Antibody mutations against a bacterial CoA-binding domain

The target was a bacterial CoA-binding domain protein. The site on it was a lysine-rich surface made largely of loops, with some strand and helix.

Target sequence: MTMNHTKRLDFKKIKTIAIVGLSDKPDRPSYKVGKYLLEKGFKIFPINPNIKEVFGLKSYPNLISINQLIDVVDIFRKSEFVEAIVDEAIKIGAKIIWMQEGVINENAATKARSAGLTVVMNMCMMKAHKKC

The binder was an antibody Fv, starting from these chains: VH: DVQLQESGPSLVKPSQTLSLTCSVTGDSISNFLGSWIRKFPGNRLEYMGFVFNAVRKHYNPSLKSRISITRDTSKNQYYLDLNSVTTEDTATYYCANLQEGYWGQGTLVTVSA VL: DIVLTQSPATLSVTPGNSVSLSCRASQSVYDYLHWYQQKSHESPRLLIKYASESVSGIPSRFSGSGSGTDFTLSINSVETEDFGMYFCQQSDDLPHTFGGGTKLEIK

The predicted pose of the binder on its target:
């Protein structure tokens, strides 16, 4: 699967999305993207240890605490934190690592691909979904 | 279509290990949180546990160390072992993917001397 | 463990009438509450997921509502094939738990 390209992704096969660094502040990109994806029918799992809920949804402190399979791990954290997030994503059996705009970590991407995950890097998932 | 089917003994003696197999067709168990649930006489349902892989698995604390759930991806099967059974373990046992709502037909296991 | 309390234990209804079944959780489960139907000698059948989401192949007369601790399964215009047991199940916390069930029977 190619880095930074979504042309091969089939959004119809995506049901569950964990959003790491999802903010409860409406002016933040993570909030806007999370709300968009929720309104488009995806089941959203907010990951933010600093809040208890957003959009009426339970916020999880980490990926390991989610009791369901996750298709996409969508990352709004600084690039330096991505490798640890990928380690968790591999453990829970996620299928896709999605690094949002400005999030770039080649070591994490290599690790994810070596474990069989698809990687999208430096791309807004909302913008990618709208182009479908 | 995804189908799940339980197999194993229908009669087990007290103190023995109850061993059941869930065979899955129509999808790979690598896409499953493979669960076991049992239904006691009187219609009480109890979640027993799930397996996804060696790291991601869970067992109901009510079963403590008596339960083990394992899988074999090459056979597309996952398994239940319940040790040291008593008559209180008499139930209909189901394998299921709870996230997707797929259930096997269930198999009655009677624990009796 | 999260306790799910279903009421009533038995509900008698004439076909064609509408009913509501209640499930109450001992703590918030957000929308992680699911409804199943189980008829005699059959496996459980998922009717509603995540409190109110429809499931493919389930008649539209089944609907769910609620969040947090109080949940309702509604059956609009009950049909004779709807008689049987109904269970709620939560997936918010481990272990997952089921309610004690409501028996829907012909009046």
């Amino acid at each position: 699967m190619t880095m930074n390209h979504t042309k091969r992704l089939d959004f119809k096969k995506i049901k569950t999305i964990a959003i790491v660094g999802l903010s409860d502040k409406p002016d933040r990109p993570s909030y806007k993207v999370g709300k968009y994806l929720l309104e488009k029918g995806f089941k959203i799992f907010p990951i933010n240890p600093n809040i208890k809920e957003v959009f009426g949804l339970k916020s999880y402190p980490n990926l390991i605490s989610i009791n369901q399979l996750i298709d996409v791990v969508d990352i709004f954290r600084k690039s330096e934190f991505v490798e640890a997030i990928v380690d968790e994503a591999i453990k829970i059996g996620a299928k896709i690592i999605w690094m949002q705009e400005g999030v770039i970590n080649e070591n994490a991407a290599t690790k994810a691909r070596s474990a069989g995950l698809t990687v999208v890097m430096n791309m807004c998932m909302m913008k990618a979904h709208k182009k479908c | 279509d995804v189908q799940l089917q339980e197999s194993g003994p229908s009669l087990v003696k007290p103190s023995q290990t109850l061993s059941l197999t869930c065979s899955v067709t129509g999808d790979s168990i690598s896409n499953f949180l493979g669960s076991w649930i049992r239904k006691f006489p009187g219609n009480r349902l109890e979640y027993m546990g799930f397996v996804f892989n060696a790291v991601r698995k869970h067992y109901n604390p009510s079963l403590k160390s008596r339960i083990s759930i394992t899988r074999d991806t090459s056979k597309n099967q996952y398994y239940l072992d319940l040790n040291s059974v008593t008559t209180e373990d008499t139930a209909t046992y189901y394998c299921a993917n709870l996230q997707e709502g797929y259930w096997g037909q269930g198999t009655l296991v009677t624990v009796s001397a | 463990d999260i306790v799910l309390t279903q009421s009533p234990a038995t509900l008698s209804v004439t076909p064609g009438n509408s009913v509501s079944l209640s499930c109450r959780a001992s703590q918030s489960v957000y929308d992680y509450l699911h409804w199943y139907q189980q008829k005699s000698h059959e496996s459980p059948r998922l009717l509603i997921k995540y409190a109110s989401e429809s499931v493919s192949g389930i008649p539209s007369r089944f609907s769910g509502s609620g969040s947090g601790t109080d949940f309702t399964l509604s059956i609009n215009s009950v049909e004779t094939e709807d008689f049987g047991m109904y269970f709620c199940q939560q997936s918010d916390d481990l272990p997952h738990t089921f309610g004690g069930g409501t028996k829907l029977e012909i009046k």

Binder residues are marked HC (heavy chain) or LC (light chain), and unmarked residues belong to the target. Numbering runs sequentially along each chain. Every structure and effect described here came from computational prediction, and none was measured.

Initially, the heavy chain gathered around Gln68, Leu69 and Lys91 to Gly93, and reached Lys15. The light chain met Lys43, Phe45, Lys58, Tyr60, Asn67 and Gln68. Each variant was made from the incumbent, the best design so far, and compared with it.

1. LC Leu94→His replaced a CDR-L3 residue that packed against Asn67. It probably left the binder holding the target less tightly. The histidine hydrogen-bonded to Asn67, as did the LC Ser91 backbone, but these bonds apparently did not repay the loss of leucine's packing.

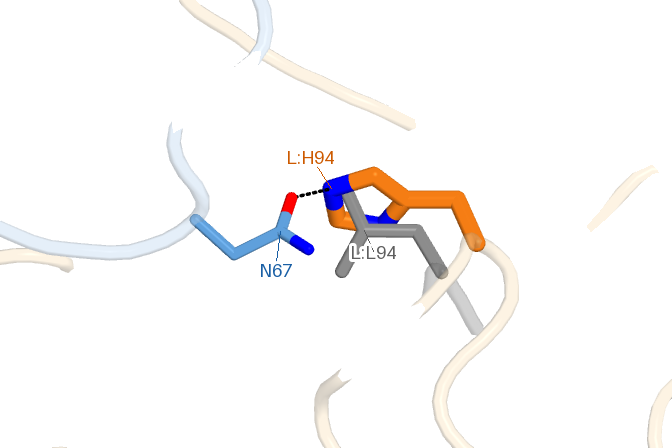
LC Leu94→His beside Asn67, with the old side chain gray, the new one orange and target residues blue. Only one of the repeated predictions is pictured each time, with dashes for its possible hydrogen bonds; the discussion ignores those that don't recur across predictions.

2. LC Tyr30→Arg removed a CDR-L1 ring that lay against Lys58. The variant was predicted to bind far less strongly than the incumbent. It could not be placed reliably on the target, but a positive charge beside a lysine is a plausible liability.

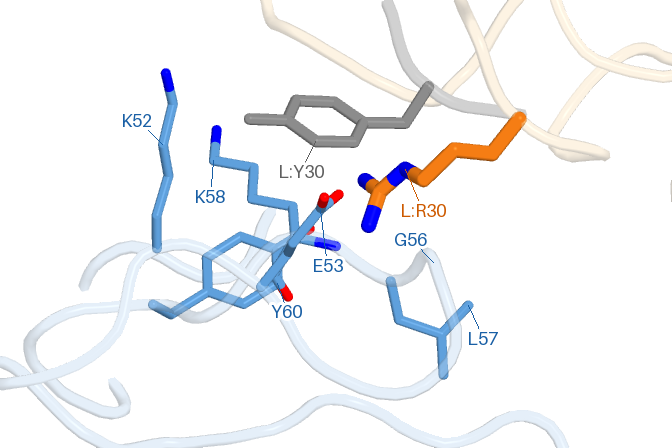
LC Tyr30→Arg with Lys58 and nearby Glu53, Leu57 and Tyr60.

3. LC Leu94→Gly deleted the side chain resting on Asn67. The modelled interface bound much worse. Glycine hardly reached Asn67, and the LC Asp92 backbone lost its hydrogen bond to that residue, suggesting that leucine both filled space and steadied the loop.

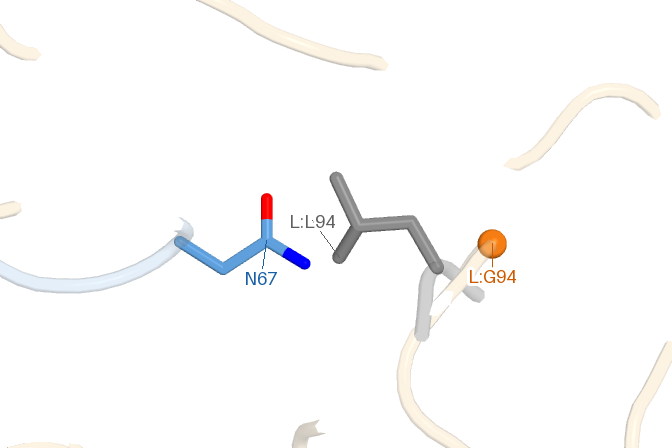
LC Leu94→Gly beside Asn67.

4. HC Arg56→Lys changed a CDR-H2 residue that packed on Ile92 and hydrogen-bonded to the backbone of Ile66, Gln68 and Ile92. This binder outperformed the incumbent in prediction and replaced it. Lysine gave up the bond to Ile92 but kept the rest and added packing on Gln68 and Leu69. Its slimmer tip may have fitted this loop more easily while still donating to backbone carbonyls.

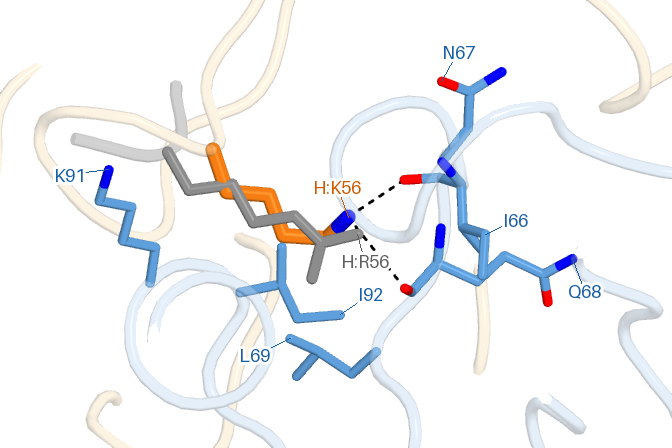
HC Arg56→Lys among Ile66, Gln68, Leu69 and Ile92.

5. HC Leu33→Ile moved the branch point of a CDR-H1 side chain that packed on Gln68 and Leu69. The mutation lowered predicted binding. Isoleucine touched the same residues, while HC Lys56 stopped packing on them. Branching nearer the backbone may have altered the fit, though the contacts gave no firm explanation.

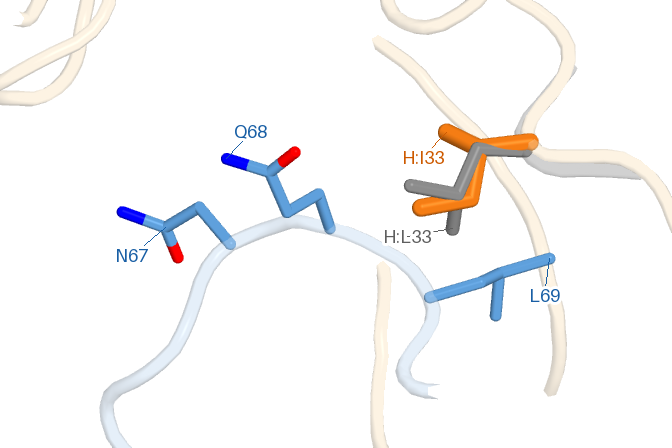
HC Leu33→Ile beside Gln68 and Leu69.

6. HC Leu33→Thr put a smaller, polar residue at that same contact with Gln68 and Leu69. The binder probably held the target less tightly. Threonine only grazed Leu69. Together with the isoleucine result, this suggested that leucine's shape mattered as well as its hydrophobicity.

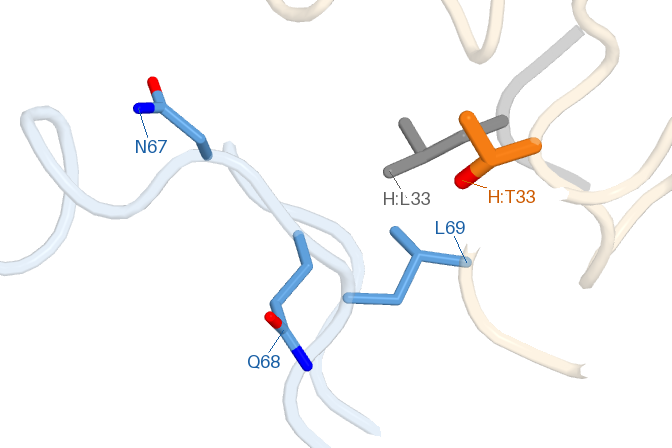
HC Leu33→Thr beside Gln68 and Leu69.

7. LC Leu94→Glu brought a negative charge to the position packing on Asn67. The variant was expected to bind far less strongly than the incumbent. Glutamate scarcely touched Asn67, and new hydrogen bonds to it from LC Ser91 and LC His96 did not compensate. As with histidine and glycine, lost nonpolar packing was the likely cost.

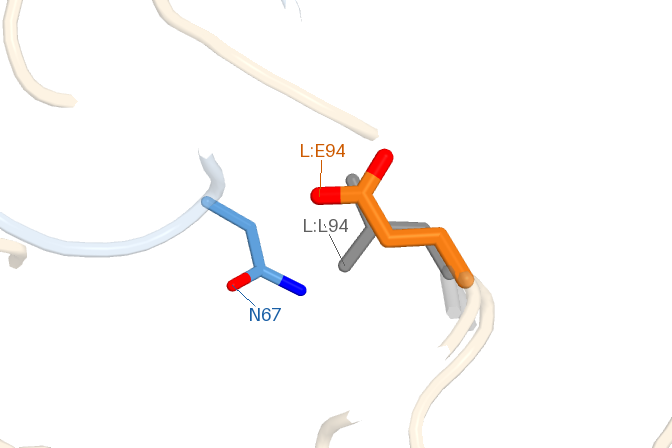
LC Leu94→Glu beside Asn67.

8. HC Asn53→Ser shortened a CDR-H2 residue that, in the incumbent, hydrogen-bonded to the Lys91 backbone. The computed interface bound worse. Serine made only faint contact with Lys91, and HC Val55 lost its packing there. The hydroxyl was probably too short to stand in for the amide.

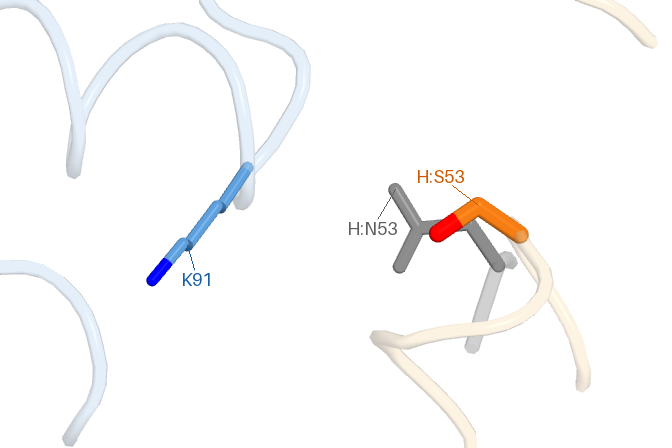
HC Asn53→Ser beside Lys91.

9. HC Val55→Leu/LC Asp93→Phe changed a valine packed on Ile64 and Lys91 and an aspartate that brushed Asn67. The binder bearing both was predicted to underperform the incumbent. The leucine kept only the Lys91 contact, and the phenylalanine found no stable partner. The extra hydrophobic bulk seemingly bought nothing, but neither mutation could be blamed individually.

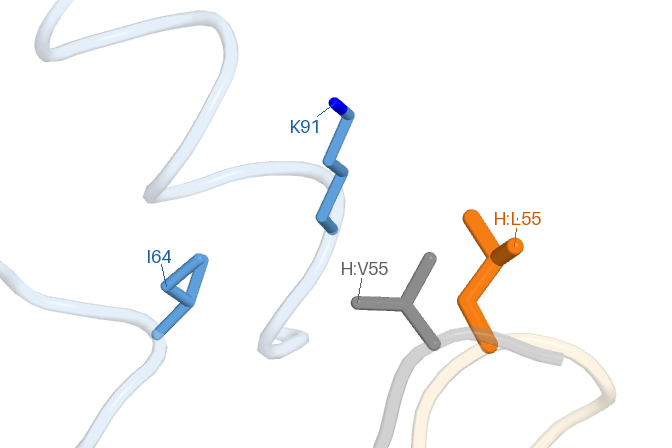
HC Val55→Leu beside Ile64 and Lys91.

10. HC Lys56→Ser removed the side chain that bonded to the Ile66 and Gln68 backbone and packed on Gln68, Leu69 and Ile92. This sharply lowered predicted binding. No dependable binding geometry emerged. Serine presumably could not span the distance to the carbonyls that both lysine and arginine had reached.

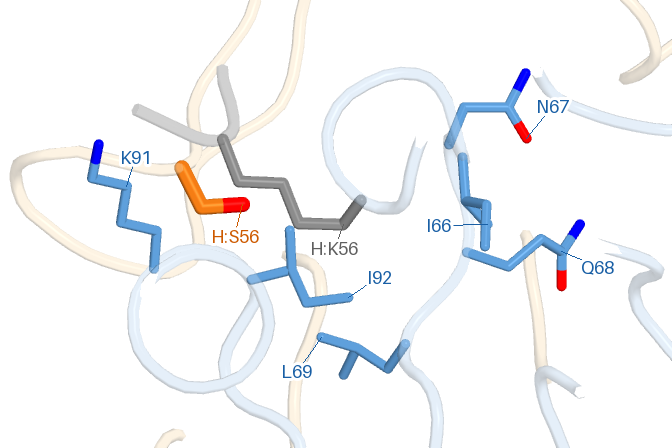
HC Lys56→Ser among Ile66, Gln68, Leu69 and Ile92.

11. HC Asn53→Tyr put an aromatic ring in place of the amide bonded to the Lys91 backbone. It probably left the binder holding the target far less tightly. Tyrosine packed on Gly93 instead, and HC Phe52 shifted from Gly93 to Ile92. Like serine, it lost the backbone bond, and its bulk may also have crowded the loop.

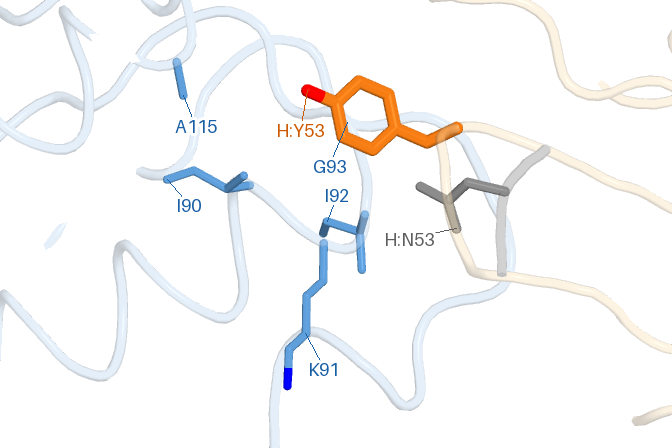
HC Asn53→Tyr near Lys91, Ile92 and Gly93.

12. HC Asn53→Tyr/LC Asp92→Phe replaced both the partner of the Lys91 backbone and an aspartate that salt-bridged Lys58 and made backbone hydrogen bonds to Lys58 and Asn67. In the model, the variant bound far less strongly than the incumbent, and its placement was uncertain. The tyrosine alone had already been very costly, so little could be inferred about the phenylalanine.

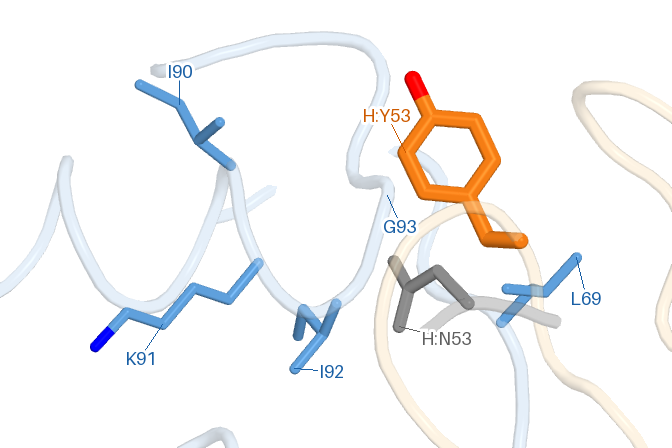
HC Asn53→Tyr near Lys91 and Gly93, with the variant superimposed on the earlier design's pose.

13. LC Tyr50→Trp/LC Asp92→Ser changed a CDR-L2 tyrosine that packed on Lys43 and Gln68 and hydrogen-bonded to Gln68, along with the aspartate paired with Lys58. The interface was predicted to bind better, and this variant became the incumbent. Tryptophan packed on Lys43, serine kept the backbone bond to Lys58, and LC Asp93 took over the salt bridge. A broader ring and a preserved charge pair may have suited these lysines, but the mutations were not tested separately.

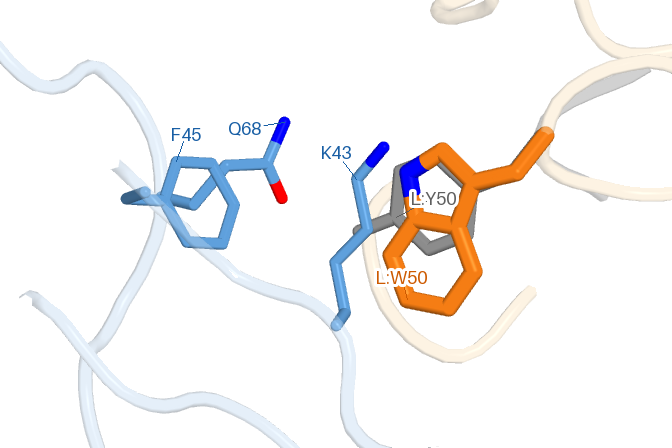
LC Tyr50→Trp beside Lys43, Phe45 and Gln68.

14. HC Phe50→Lys/HC Val55→Phe replaced a ring that skimmed Asn67 and a valine packed on Lys91. This binder underperformed the incumbent in prediction. The new lysine hydrogen-bonded to the Asn67 backbone and the new phenylalanine packed on Lys91, but HC Phe52 left Leu69 and Gly93 for Asn67. That rearrangement, which either mutation could have caused, may have outweighed the added bond.

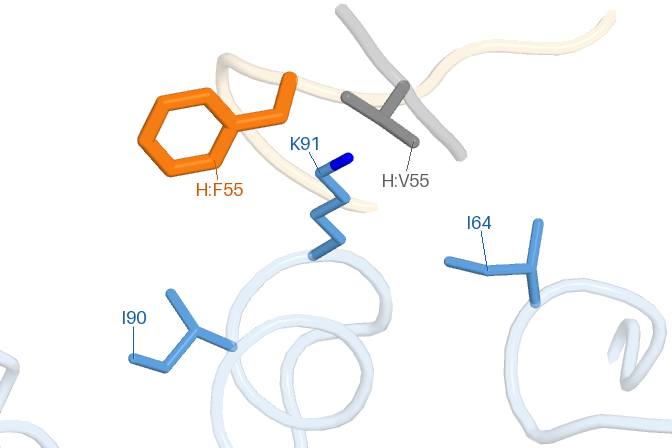
HC Val55→Phe near Ile64, Ile90 and Lys91.

15. LC Tyr32→Glu removed a CDR-L1 ring that packed on Lys43, Phe45, Lys58 and Tyr60 and hydrogen-bonded to Tyr60. The mutation raised predicted binding and was carried forward. Glutamate kept the bond to Tyr60, while LC Trp50 gained packing on Phe45 and LC Asp31 on Leu57. A smaller residue may have let these neighbors settle closer, and its charge may have suited the nearby lysines, although it formed no salt bridge.

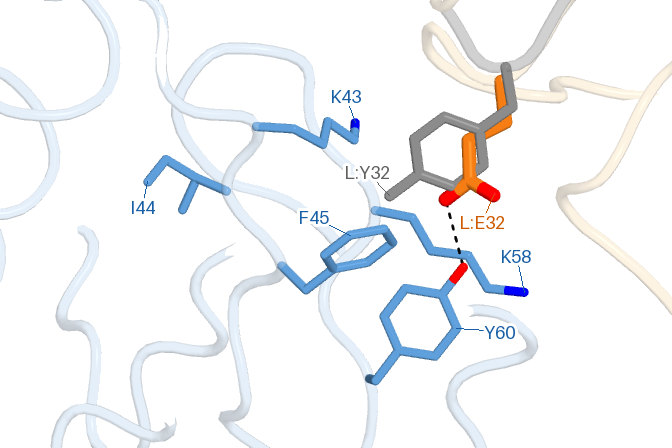
LC Tyr32→Glu among Lys43, Phe45, Lys58 and Tyr60.

16. HC Lys56→Arg restored the original residue where lysine now hydrogen-bonded to the Ile64 and Ile66 backbone. The binder probably held the target about as tightly, and the incumbent stayed. Arginine resumed its bonds to the Ile66, Gln68 and Ile92 backbone and its packing on Ile92. Either long, basic side chain could apparently serve, so lysine's earlier advantage seemed to depend on the surrounding design.

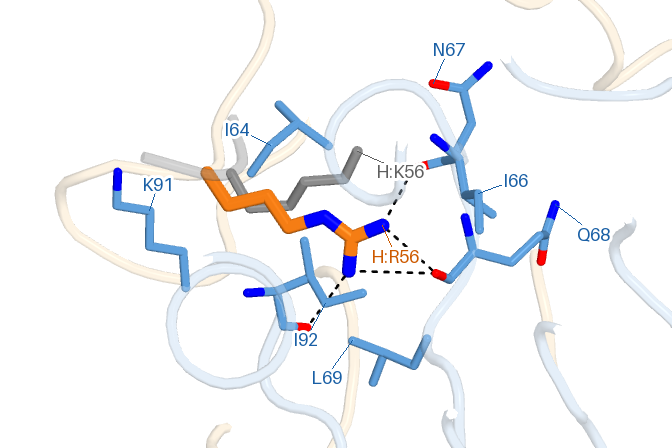
HC Lys56→Arg among Ile64, Ile66, Gln68 and Ile92.

17. LC Ser91→Ala/LC Ser92→Tyr changed a serine in slight contact with Asn67 and Gln68 and another whose backbone bonded to Lys58. The variant was predicted to bind less strongly than the incumbent. Alanine remained marginal. Tyrosine packed on and hydrogen-bonded to Lys58 and made a backbone bond to Asn67, but the salt bridge from LC Asp93 to Lys58 disappeared. That trade may have been unfavorable, though the alanine could also have contributed.

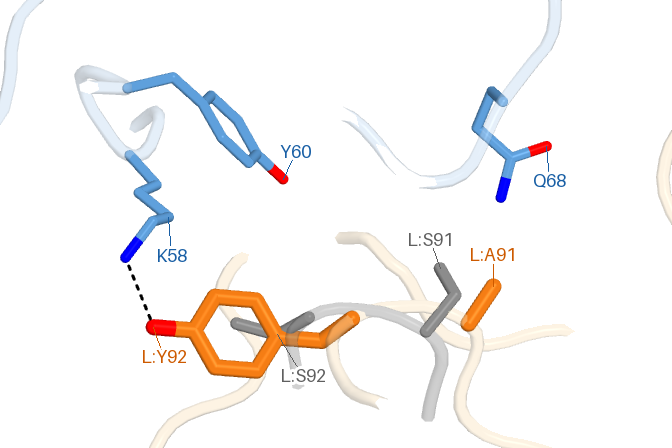
LC Ser91→Ala/LC Ser92→Tyr near Lys58, Tyr60 and Gln68.

The best design was variant 15, which carried HC Arg56→Lys/LC Tyr32→Glu/LC Tyr50→Trp/LC Asp92→Ser. It was predicted to bind far better than the starting design, with a confidently modelled interface.

Final sequences: VH: DVQLQESGPSLVKPSQTLSLTCSVTGDSISNFLGSWIRKFPGNRLEYMGFVFNAVKKHYNPSLKSRISITRDTSKNQYYLDLNSVTTEDTATYYCANLQEGYWGQGTLVTVSA VL: DIVLTQSPATLSVTPGNSVSLSCRASQSVYDELHWYQQKSHESPRLLIKWASESVSGIPSRFSGSGSGTDFTLSINSVETEDFGMYFCQQSSDLPHTFGGGTKLEIK

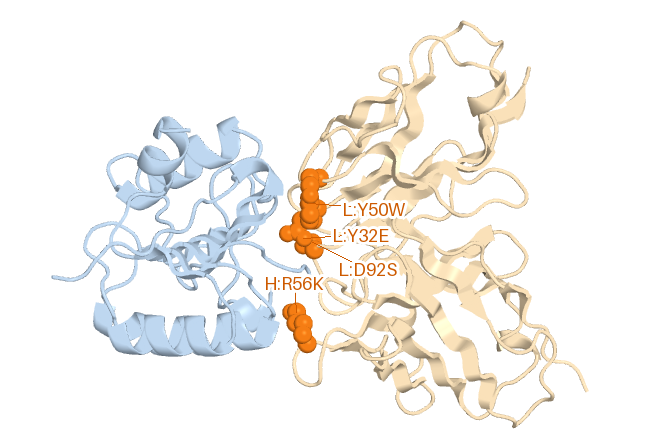
The final complex, with the target pale blue, the binder pale orange and side chains that differ from the start shown as orange spheres.

In the heavy chain, the predictions favored a long, basic side chain at HC 56 to reach the backbone around Ile66, asparagine at HC 53 for the Lys91 backbone, and leucine at HC 33 against Gln68 and Leu69. HC Phe52 and HC Gln99 also packed on Leu69 but were never varied.

In the light chain, they favored leucine at LC 94 against Asn67, tyrosine at LC 30 against Lys58, and glutamate at LC 32 bonded to Tyr60. Tryptophan at LC 50, over Lys43 and Phe45, was favored together with serine at LC 92. Acidic residues met the target's lysines: LC Asp31 paired with Lys43, LC Asp93 with Lys58, and HC Glu100 with Lys15.

The predictions argued against arginine at LC 30, serine at HC 56, and every replacement tried for HC Leu33, HC Asn53 and LC Leu94. Larger residues at HC 55 and aromatics at LC 92 also fared poorly, though they were tried only alongside other mutations. An added hydrogen bond was no guarantee of better predicted binding when existing packing or a salt bridge was lost with it.